Nanobody variants against a YdhG-like domain-containing protein

Target, a YdhG-like domain-containing protein: MAKEKSYEGFTEDERAAMKDRATELKKSARSGTSAKKAETEKQALLDTVAAMPDDDRAIAEALHAIVTKNAPDLAPKTWYGMPAWAKDGQVVLFLKPAGKFKMRYAEVGFSETAQLDDGDIWPTVYAVTTINPAIEKQLTALVKRAAG

Starting nanobody, numbered sequentially along the chain: QVQLVESGGGSVQAGGSLRLSCAASGKTSNIYIFGWFRQAPGKEREGVAALKTRSGTTYYADSVKGRFTVSLDNAKNTVYLQMNSLKPEDTALYYCAADPDYYGGYLAPELYAYWGQGTQVTVSA

Co-folded model of the target and the binder:
């Protein structure tokens, strides 16, 4: 009853993502030590990526490698069922895969905490259809800047 | 790691007012949203009001719009719930909640990571 009202105005895919988040929070509350929690969250990201369709998986794997190399202070986790990378428990960037969300492209999104401010308007979500060295270079620059 | 402590609960007659406080401590710079929830005996916990810390945007349940106001004192890391024109049906245990990277259903209790212990509000006819 109250839960249904809290979810009004969201699509079915968005509601499913919110249910994934509720599960993630329950799992986090049960994990015990900080080190075990971090390893569990990393494994959840890896499992999520491994289950993706080929095109999404290629983008996700490349992005995870880019973040691991260039912004190692960001911790991998899932966030609303998406791969995400967080600093001090706050998501900095995430990947919204095309398959799960029924879109023509994946999205690499940057949260409010990403250090991307540039005047009074700047992009925070990027459509990504493929991965190649040129796109990896662009993502690397964004990740470095976002992480600060 | 955020700790939340509510205060300001009590008994009041219908039509009266109360102000609840929620003091946050720990990694409070990481809080993106505060929420106020309530649970009456025999009922499920329900959302009352929420406030995004950076934009100041507020949300209210239909049942409290126009009567309740949520606000934040950033210097004290304290969120308030001003409750006016109280009714007996507002009687409940009121909880403060917070989340560091909340997205979506702003009054959905299962989407909040941190919770206080609650403060009782009793409104007599």
């Amino acid at each position: 009853m109250a839960k249904e009202k809290s979810y009004e105005g969201f699509t079915e895919d968005e509601r499913a993502a919110m249910k994934d988040r509720a599960t993630e929070l329950k799992k986090s509350a049960r994990s015990g030590t900080s080190a075990k929690k971090a390893e569990t969250e990393k494994q959840a990201l890896l499992d999520t990526v491994a289950a993706m369709p080929d095109d999404d998986r290629a983008i996700a794997e490349a992005l995870h490698a880019i973040v691991t190399k260039n912004a190692p202070d960001l911790a991998p986790k899932t966030w609303y069922g998406m791969p995400a990378w967080a600093k001090d428990g706050q998501v900095v960037l995430f990947l919204k895969p095309a398959g799960k969300f029924k879109m023509r492209y994946a999205e690499v999104g940057f949260s409010e905490t990403a250090q991307l401010d540039d005047g009074d308007i700047w992009p925070t979500v990027y459509a990504v259809t493929t991965i190649n060295p040129a796109i990896e270079k662009q993502l690397t620059a964004l990740v470095k800047r976002a992480a600060g | 790691q955020v700790q939340l402590v509510e205060s300001g609960g009590g008994s009041v007659q219908a039509g009266g007012s109360l102000r609840l406080s929620c003091a946050a401590s720990g990694k409070t710079s990481n809080i993106y949203i505060f929420g106020w929830f309530r649970q009456a005996p025999g009922k499920e916990r329900e959302g009352v009001a929420a406030l995004k810390t950076r934009s100041g945007t507020t949300y209210y349940a239909d049942s409290v719009k126009g009567r309740f106001t949520v606000s934040l004192d950033n210097a004290k890391n304290t969120v308030y719930l001003q409750m006016n024109s109280l009714k007996p049906e507002d009687t409940a245990l009121y909880y403060c909640a917070a989340d560091p990277d909340y997205y979506g259903g702003y009054l959905a209790p299962e989407l909040y990571a941190y919770w206080g212990q609650g403060t009782q509000v009793t409104v007599s006819a």

All structures and binding outcomes here are computed predictions, not measurements.

Trial 1. Changing binder Asn30 to Arg leaves predicted affinity about as it is. In CDR1, Asn30 hydrogen-bonds to the backbone of target Asp88 and, through its own backbone, to target Gln90. Arginine loses both bonds but still rests against Gln90, suggesting that they contribute little here. The starting design stays.

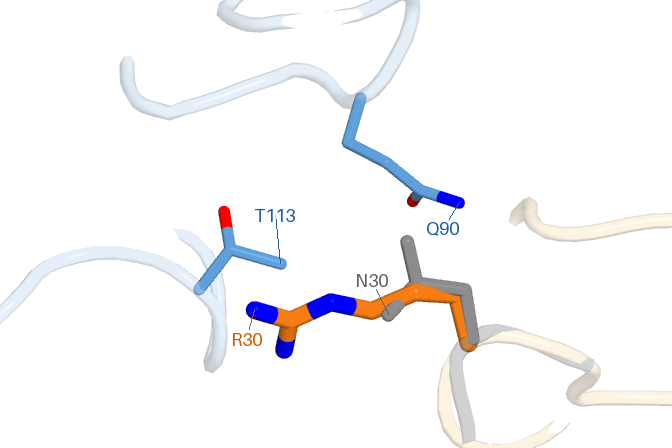
Asn30 to Arg near target Gln90 and Thr113, with the old binder laid onto the new pose, the old side chain gray, the new one orange and target residues blue. Throughout, dashed lines are the polar contacts of just the one model drawn; the text follows the consensus of the predictions, so the two can differ.

Trial 2. The Asp101 to Val form is predicted to perform worse than the starting design. In CDR3, Asp101 forms a salt bridge with target Arg21 and lies against target Trp79, hydrogen-bonding to it through both side chain and backbone. The variant cannot be placed reliably, plausibly because valine's side chain offers neither charge nor hydrogen bonds.

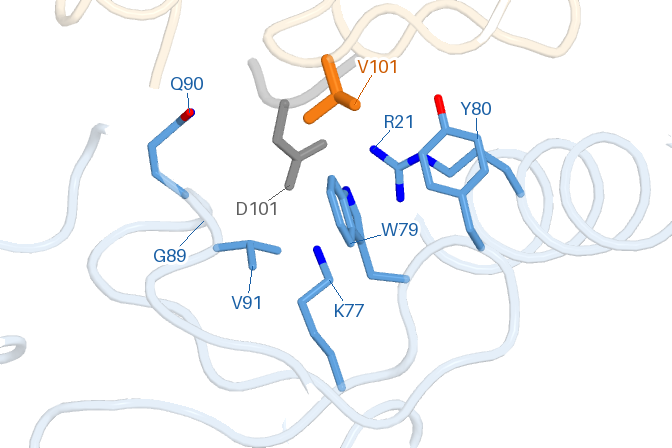
Asp101 to Val among target Arg21, Lys77, Trp79 and Val91.

Trial 3. For Asp101 to Gln with Leu111 to Val, the computed verdict is an impaired binder. Glutamine is polar but uncharged, and valine shortens a CDR3 side chain that lies against the target helix at Met18, Arg21 and Ala22. The binding geometry is uncertain, and neither change can be blamed alone.

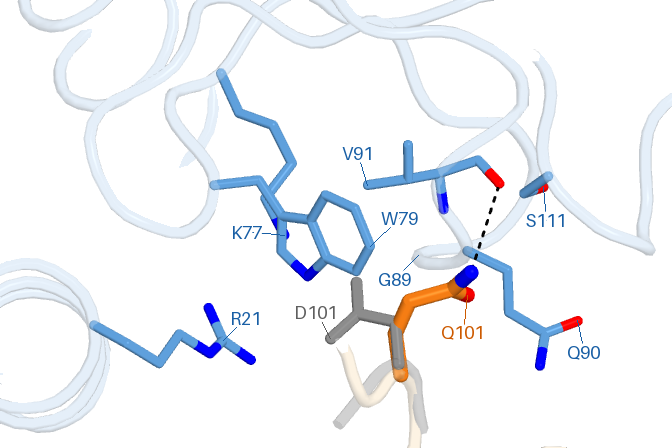
Asp101 to Gln beside target Arg21, Lys77, Trp79 and Gln90.

Trial 4. Carrying Tyr102 to Leu and Ala108 to Asn, the modelled complex appears far more stable than the starting one. Binder position 102 only grazes target Tyr80 either way. Asn108 touches target Ser6 as well as Tyr7, alanine's only partner, and binder Asp101 gains a hydrogen bond to the backbone of target Val91. Binder Leu107 loses its backbone bond to Ser6, and binder Glu110 loses packing. The contacts do not clearly explain so large a gain. Both changes are carried forward.

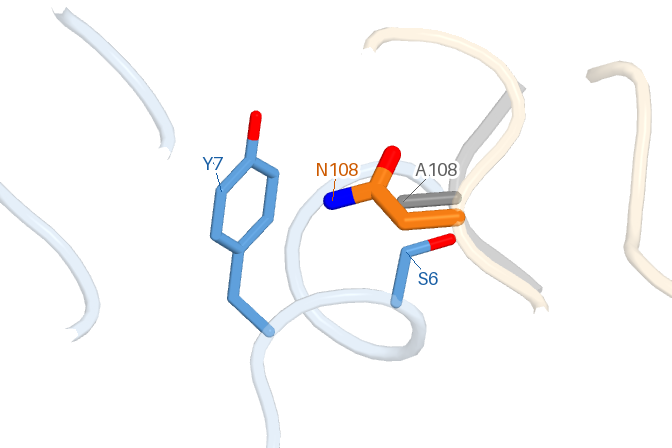
Ala108 to Asn beside target Ser6 and Tyr7.

Trial 5. Bearing Asp101 to Glu, the binder is expected to bind less strongly than the best design so far. The longer acid forms salt bridges with target Arg21 and Lys77, but gives up the side-chain hydrogen bond to Trp79 and the packing against Gln90 and Val91. In this loop, close fit may matter more than added charge pairing.

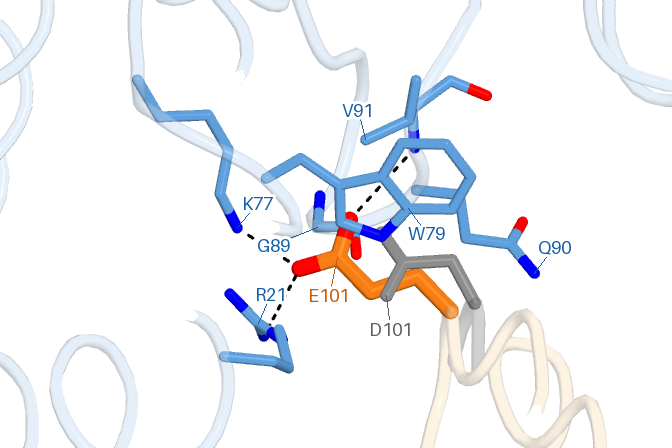
Asp101 to Glu among target Arg21, Lys77, Trp79, Gln90 and Val91.

Trial 6. Changing Asn108 to Val weakens predicted affinity. Valine keeps contact with target Tyr7 and trades Ser6 for Phe10, while binder Glu110 loses its hydrogen bond to Tyr7. A polar amide may suit this stretch of target helix better than a hydrocarbon, and Asn108 stays.

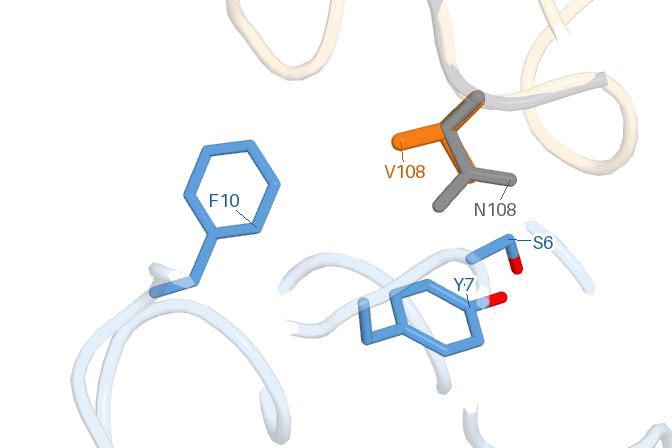
Asn108 to Val beside target Ser6, Tyr7 and Phe10.

Trial 7. The form with Tyr32 to Asn, Asp101 to Val and Tyr103 to Asp performs far worse in prediction than the best design so far. Beforehand, binder Tyr32 hydrogen-bonds to target Glu112, and binder Tyr103 nestles against target Trp79 and Tyr80. No dependable arrangement emerges afterward, probably because two aromatic rings and the acid at 101 go at once.

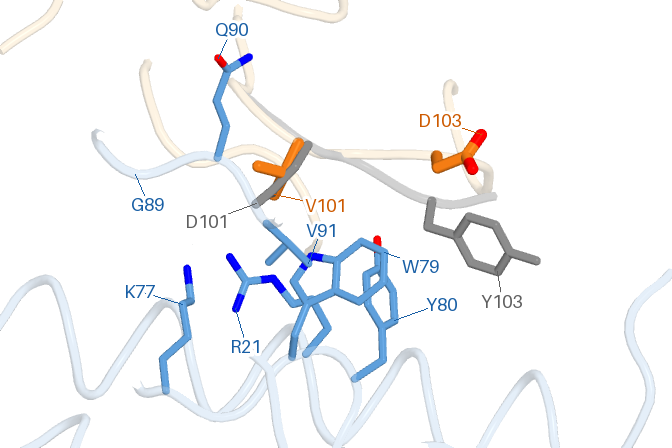
Asp101 to Val and Tyr103 to Asp near target Arg21, Trp79 and Tyr80, with the variant laid onto the earlier design's pose.

Trial 8. For Asn108 to Leu, the predicted verdict is a weaker binder. Leucine touches target Ser6 and Tyr7 just as asparagine does, and binder Glu110 even gains contact with target Ala22. The contacts do not explain the loss, though it again suggests a preference for asparagine's polarity.

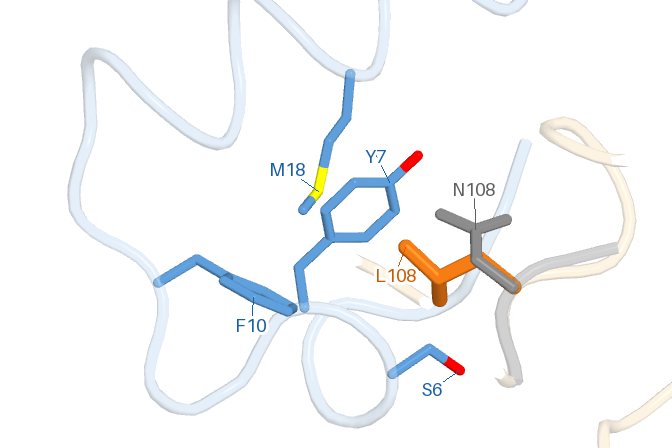
Asn108 to Leu near target Ser6, Tyr7, Phe10 and Met18.

Trial 9. With Arg54 to Glu, Asp101 to Gln and Glu110 to Lys, the modelled complex appears far less stable than that of the best design so far. Arg54, in CDR2, only skims target Gln90 and Thr113, but Glu110 pairs with target Lys3 and hydrogen-bonds to Tyr7. Lysine there could repel Lys3, compounding the lost charge at 101, though the variant's placement is too uncertain to tell.

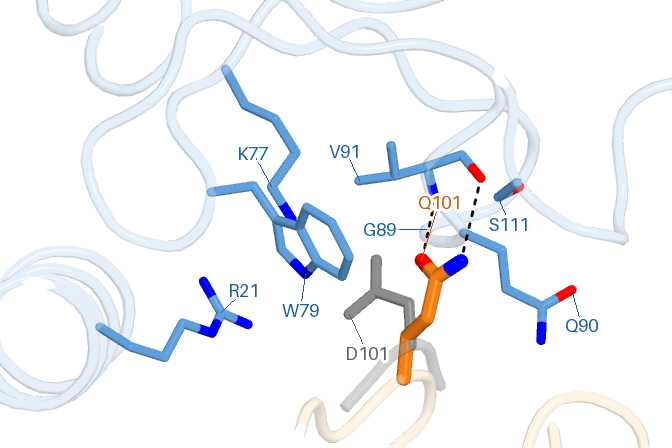
Asp101 to Gln near target Arg21, Lys77, Trp79 and Val91.

Trial 10. Bearing Tyr32 to Ile and Leu102 to Thr, the binder is predicted to hold the target less strongly. Isoleucine loses tyrosine's hydrogen bond and packing with target Glu112, and threonine merely brushes target Arg21, Leu25 and Tyr80. Binder Pro100 also loses its backbone bond to target Gln90. A new salt bridge from binder Asp101 to target Lys77 apparently fails to compensate.

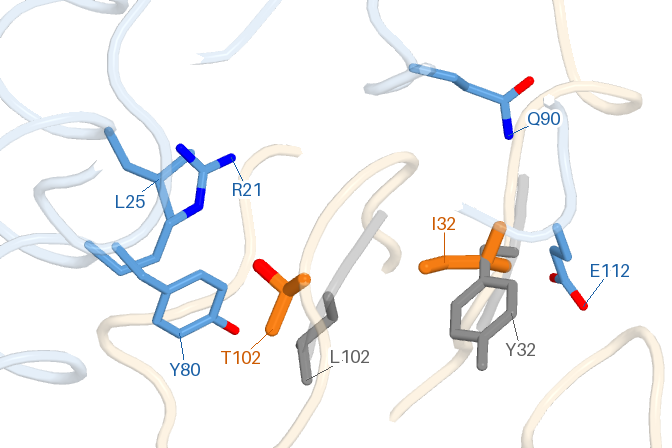
Tyr32 to Ile and Leu102 to Thr near target Arg21, Leu25, Tyr80, Gln90 and Glu112.

Trial 11. Changing Tyr32 to Arg, Arg54 to Leu and Leu102 to Ile lowers computed affinity. Arg32 bonds to target Gln90 instead of Glu112, Leu54 settles against Glu112, and Ile102 makes only glancing contact. Giving that target acid a hydrocarbon neighbour in place of a hydrogen-bond partner may outweigh new links from binder Asp101 and Gly104 to target Lys77 and Tyr80, respectively.

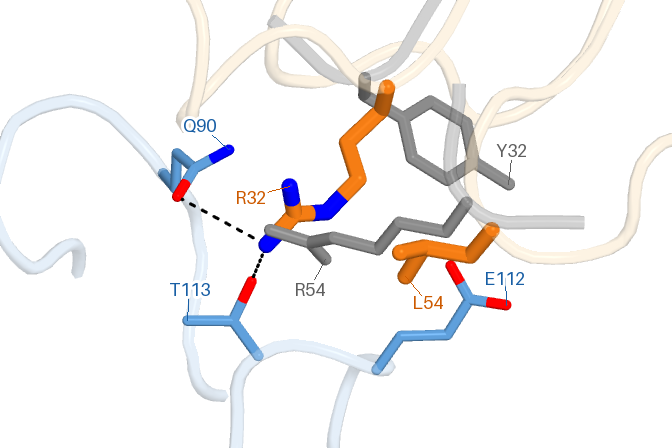
Tyr32 to Arg and Arg54 to Leu beside target Gln90, Glu112 and Thr113.

Trial 12. The Pro100 to Thr form is predicted to perform worse than the best design so far. Proline's backbone bond to target Gln90 gives way to a bond with the backbone of target Gly89. Although binder Asp101 gains a salt bridge to target Lys77, the Gln90 link may be worth more.

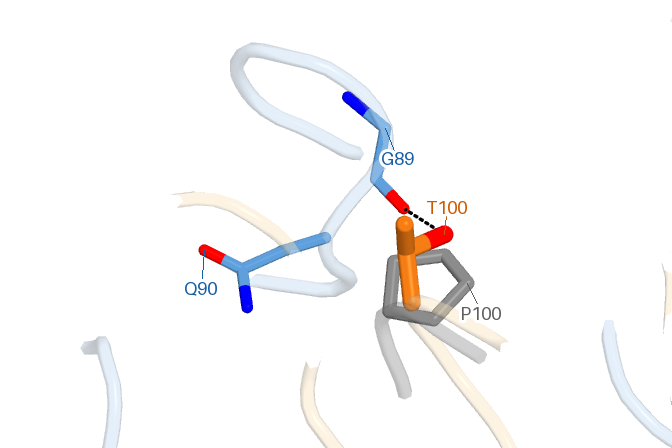
Pro100 to Thr beside target Gly89 and Gln90.

Trial 13. For Arg54 to Lys with Asp101 to Ala, the computed verdict is a severely impaired binder. Lysine preserves the charge at a marginal contact, whereas alanine removes the side chain that bonds to target Trp79 and Val91. Alanine is the likelier cause, but it is not tested alone, and no trustworthy complex emerges.

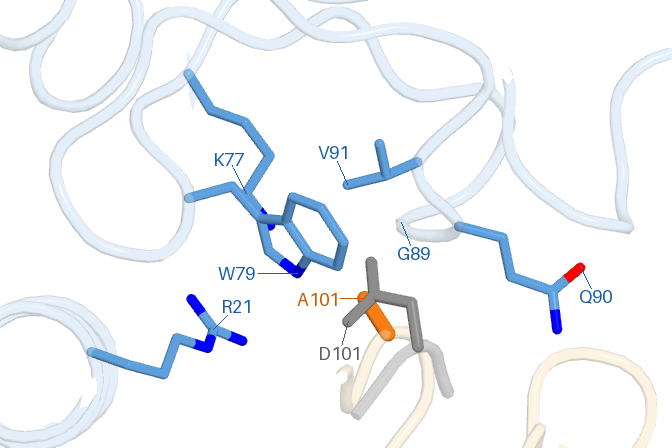
Asp101 to Ala among target Arg21, Lys77, Trp79 and Val91.

Trial 14. Carrying Leu111 to Trp, the complex is predicted to be far less stable. Leucine fits against target Met18 and Arg21, while the tryptophan variant finds no convincing placement. Its large ring system is probably too bulky for the space beside this helix.

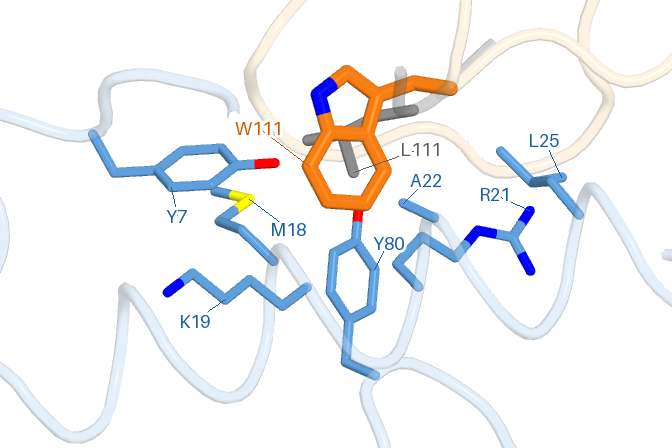
Leu111 to Trp near target Met18, Arg21, Ala22 and Leu25.

Trial 15. With Tyr32 to Ile and Tyr103 to Thr, the binder is expected to bind far less strongly. The changes remove one ring from target Glu112 and another from target Trp79 and Tyr80, leaving the binding mode unresolved. Ile32 accompanies a milder loss in trial 10, which points toward Tyr103 without isolating it.

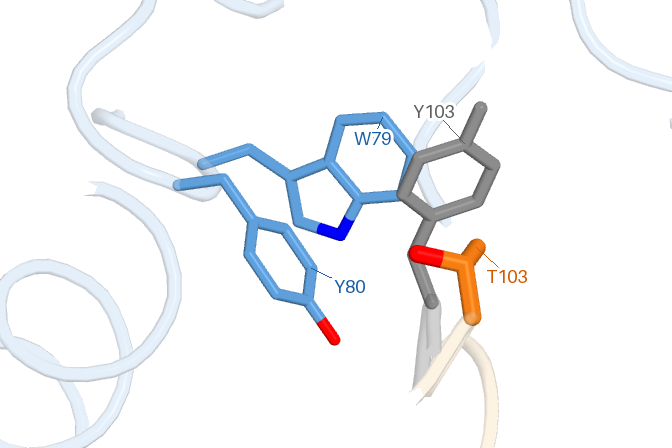
Tyr103 to Thr beside target Trp79 and Tyr80.

Trial 16. Changing Gly104 to Leu improves predicted affinity. Glycine scarcely reaches target Tyr80. Leucine makes a backbone hydrogen bond to it and lays its side chain against target Phe10, Glu14 and Met18, probably covering a largely nonpolar patch that glycine leaves open. The change is carried forward.

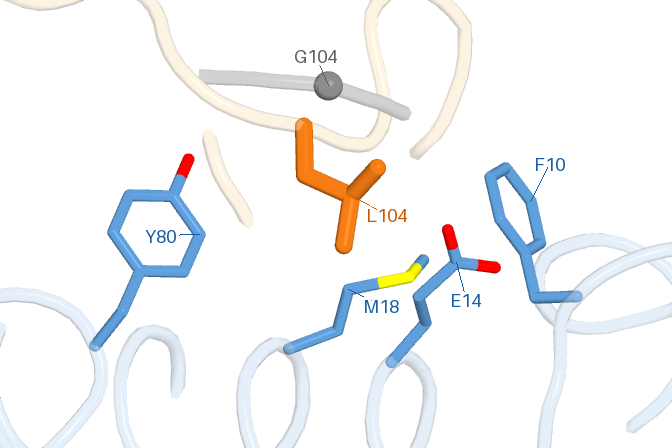
Gly104 to Leu among target Phe10, Glu14, Met18 and Tyr80.

Trial 17. The form with Pro100 to Leu, Asp101 to Glu and Leu111 to Val is predicted to outperform the best design so far. Leu100 keeps the backbone bond to target Gln90. Glu101 adds salt bridges to target Arg21 and Lys77 and, unlike in trial 5, stays against Gln90. Val111 retains target Met18 and Arg21 but loses Ala22. Binder framework residue Glu46 pairs with target Lys5, while binder Tyr32 stops resting on target Glu112. Glutamate's value may depend on its neighbours, but no single change can be credited. All three are kept.

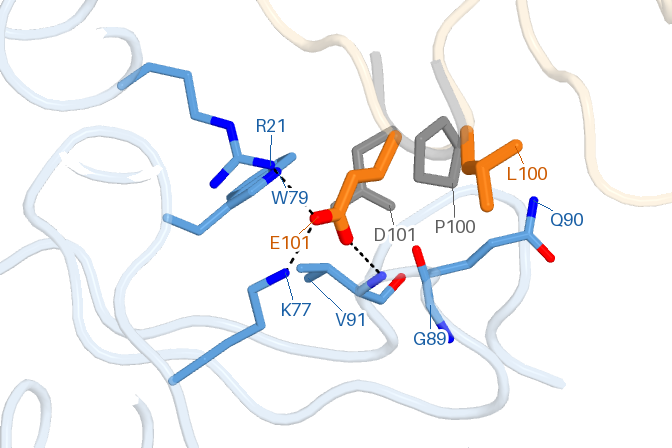
Asp101 to Glu and Pro100 to Leu near target Arg21, Lys77, Trp79 and Gln90.

The best design overall combines trials 4, 16 and 17 and, in a confidently modelled complex, is predicted to bind far better than the start: QVQLVESGGGSVQAGGSLRLSCAASGKTSNIYIFGWFRQAPGKEREGVAALKTRSGTTYYADSVKGRFTVSLDNAKNTVYLQMNSLKPEDTALYYCAADLELYLGYLNPEVYAYWGQGTQVTVSA

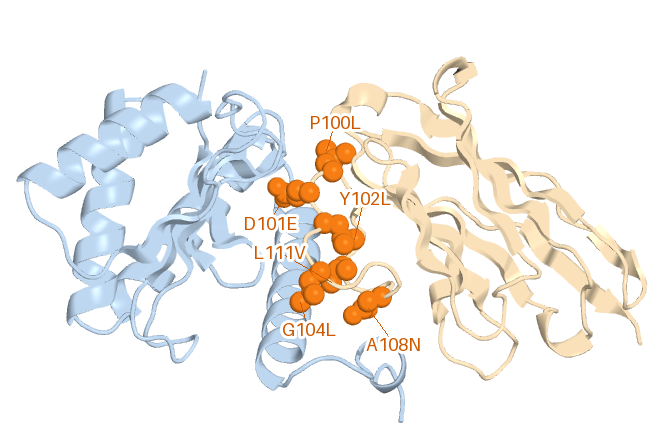
The whole final complex, with the target pale blue, the binder pale orange and side chains that differ from the start as orange spheres.

The predictions favor an interface carried mainly by CDR3. Binder position 101 needs an acid facing target Arg21, Lys77, Trp79 and the Val91 backbone: aspartate fares better in the single swap, while glutamate works alongside Leu100, Leu104 and Val111. Leucine at 104, covering target Phe10 and Met18, is the one gain isolated to a single change. The models also favor tyrosine at 103 against target Trp79 and Tyr80, asparagine at 108 beside target Ser6 and Tyr7, glutamate at 110 near target Lys3 and Tyr7, and a modest aliphatic side chain at 111. Position 100 appears to need a residue that preserves its backbone bond to target Gln90.

The predictions disfavor neutral residues at binder position 101, valine or leucine at 108, and tryptophan at 111. Replacing binder Tyr32, Tyr103 or Glu110 also fares poorly, though only combined changes test this. An extra salt bridge does not by itself ensure better predicted binding when hydrogen bonds or close packing are lost.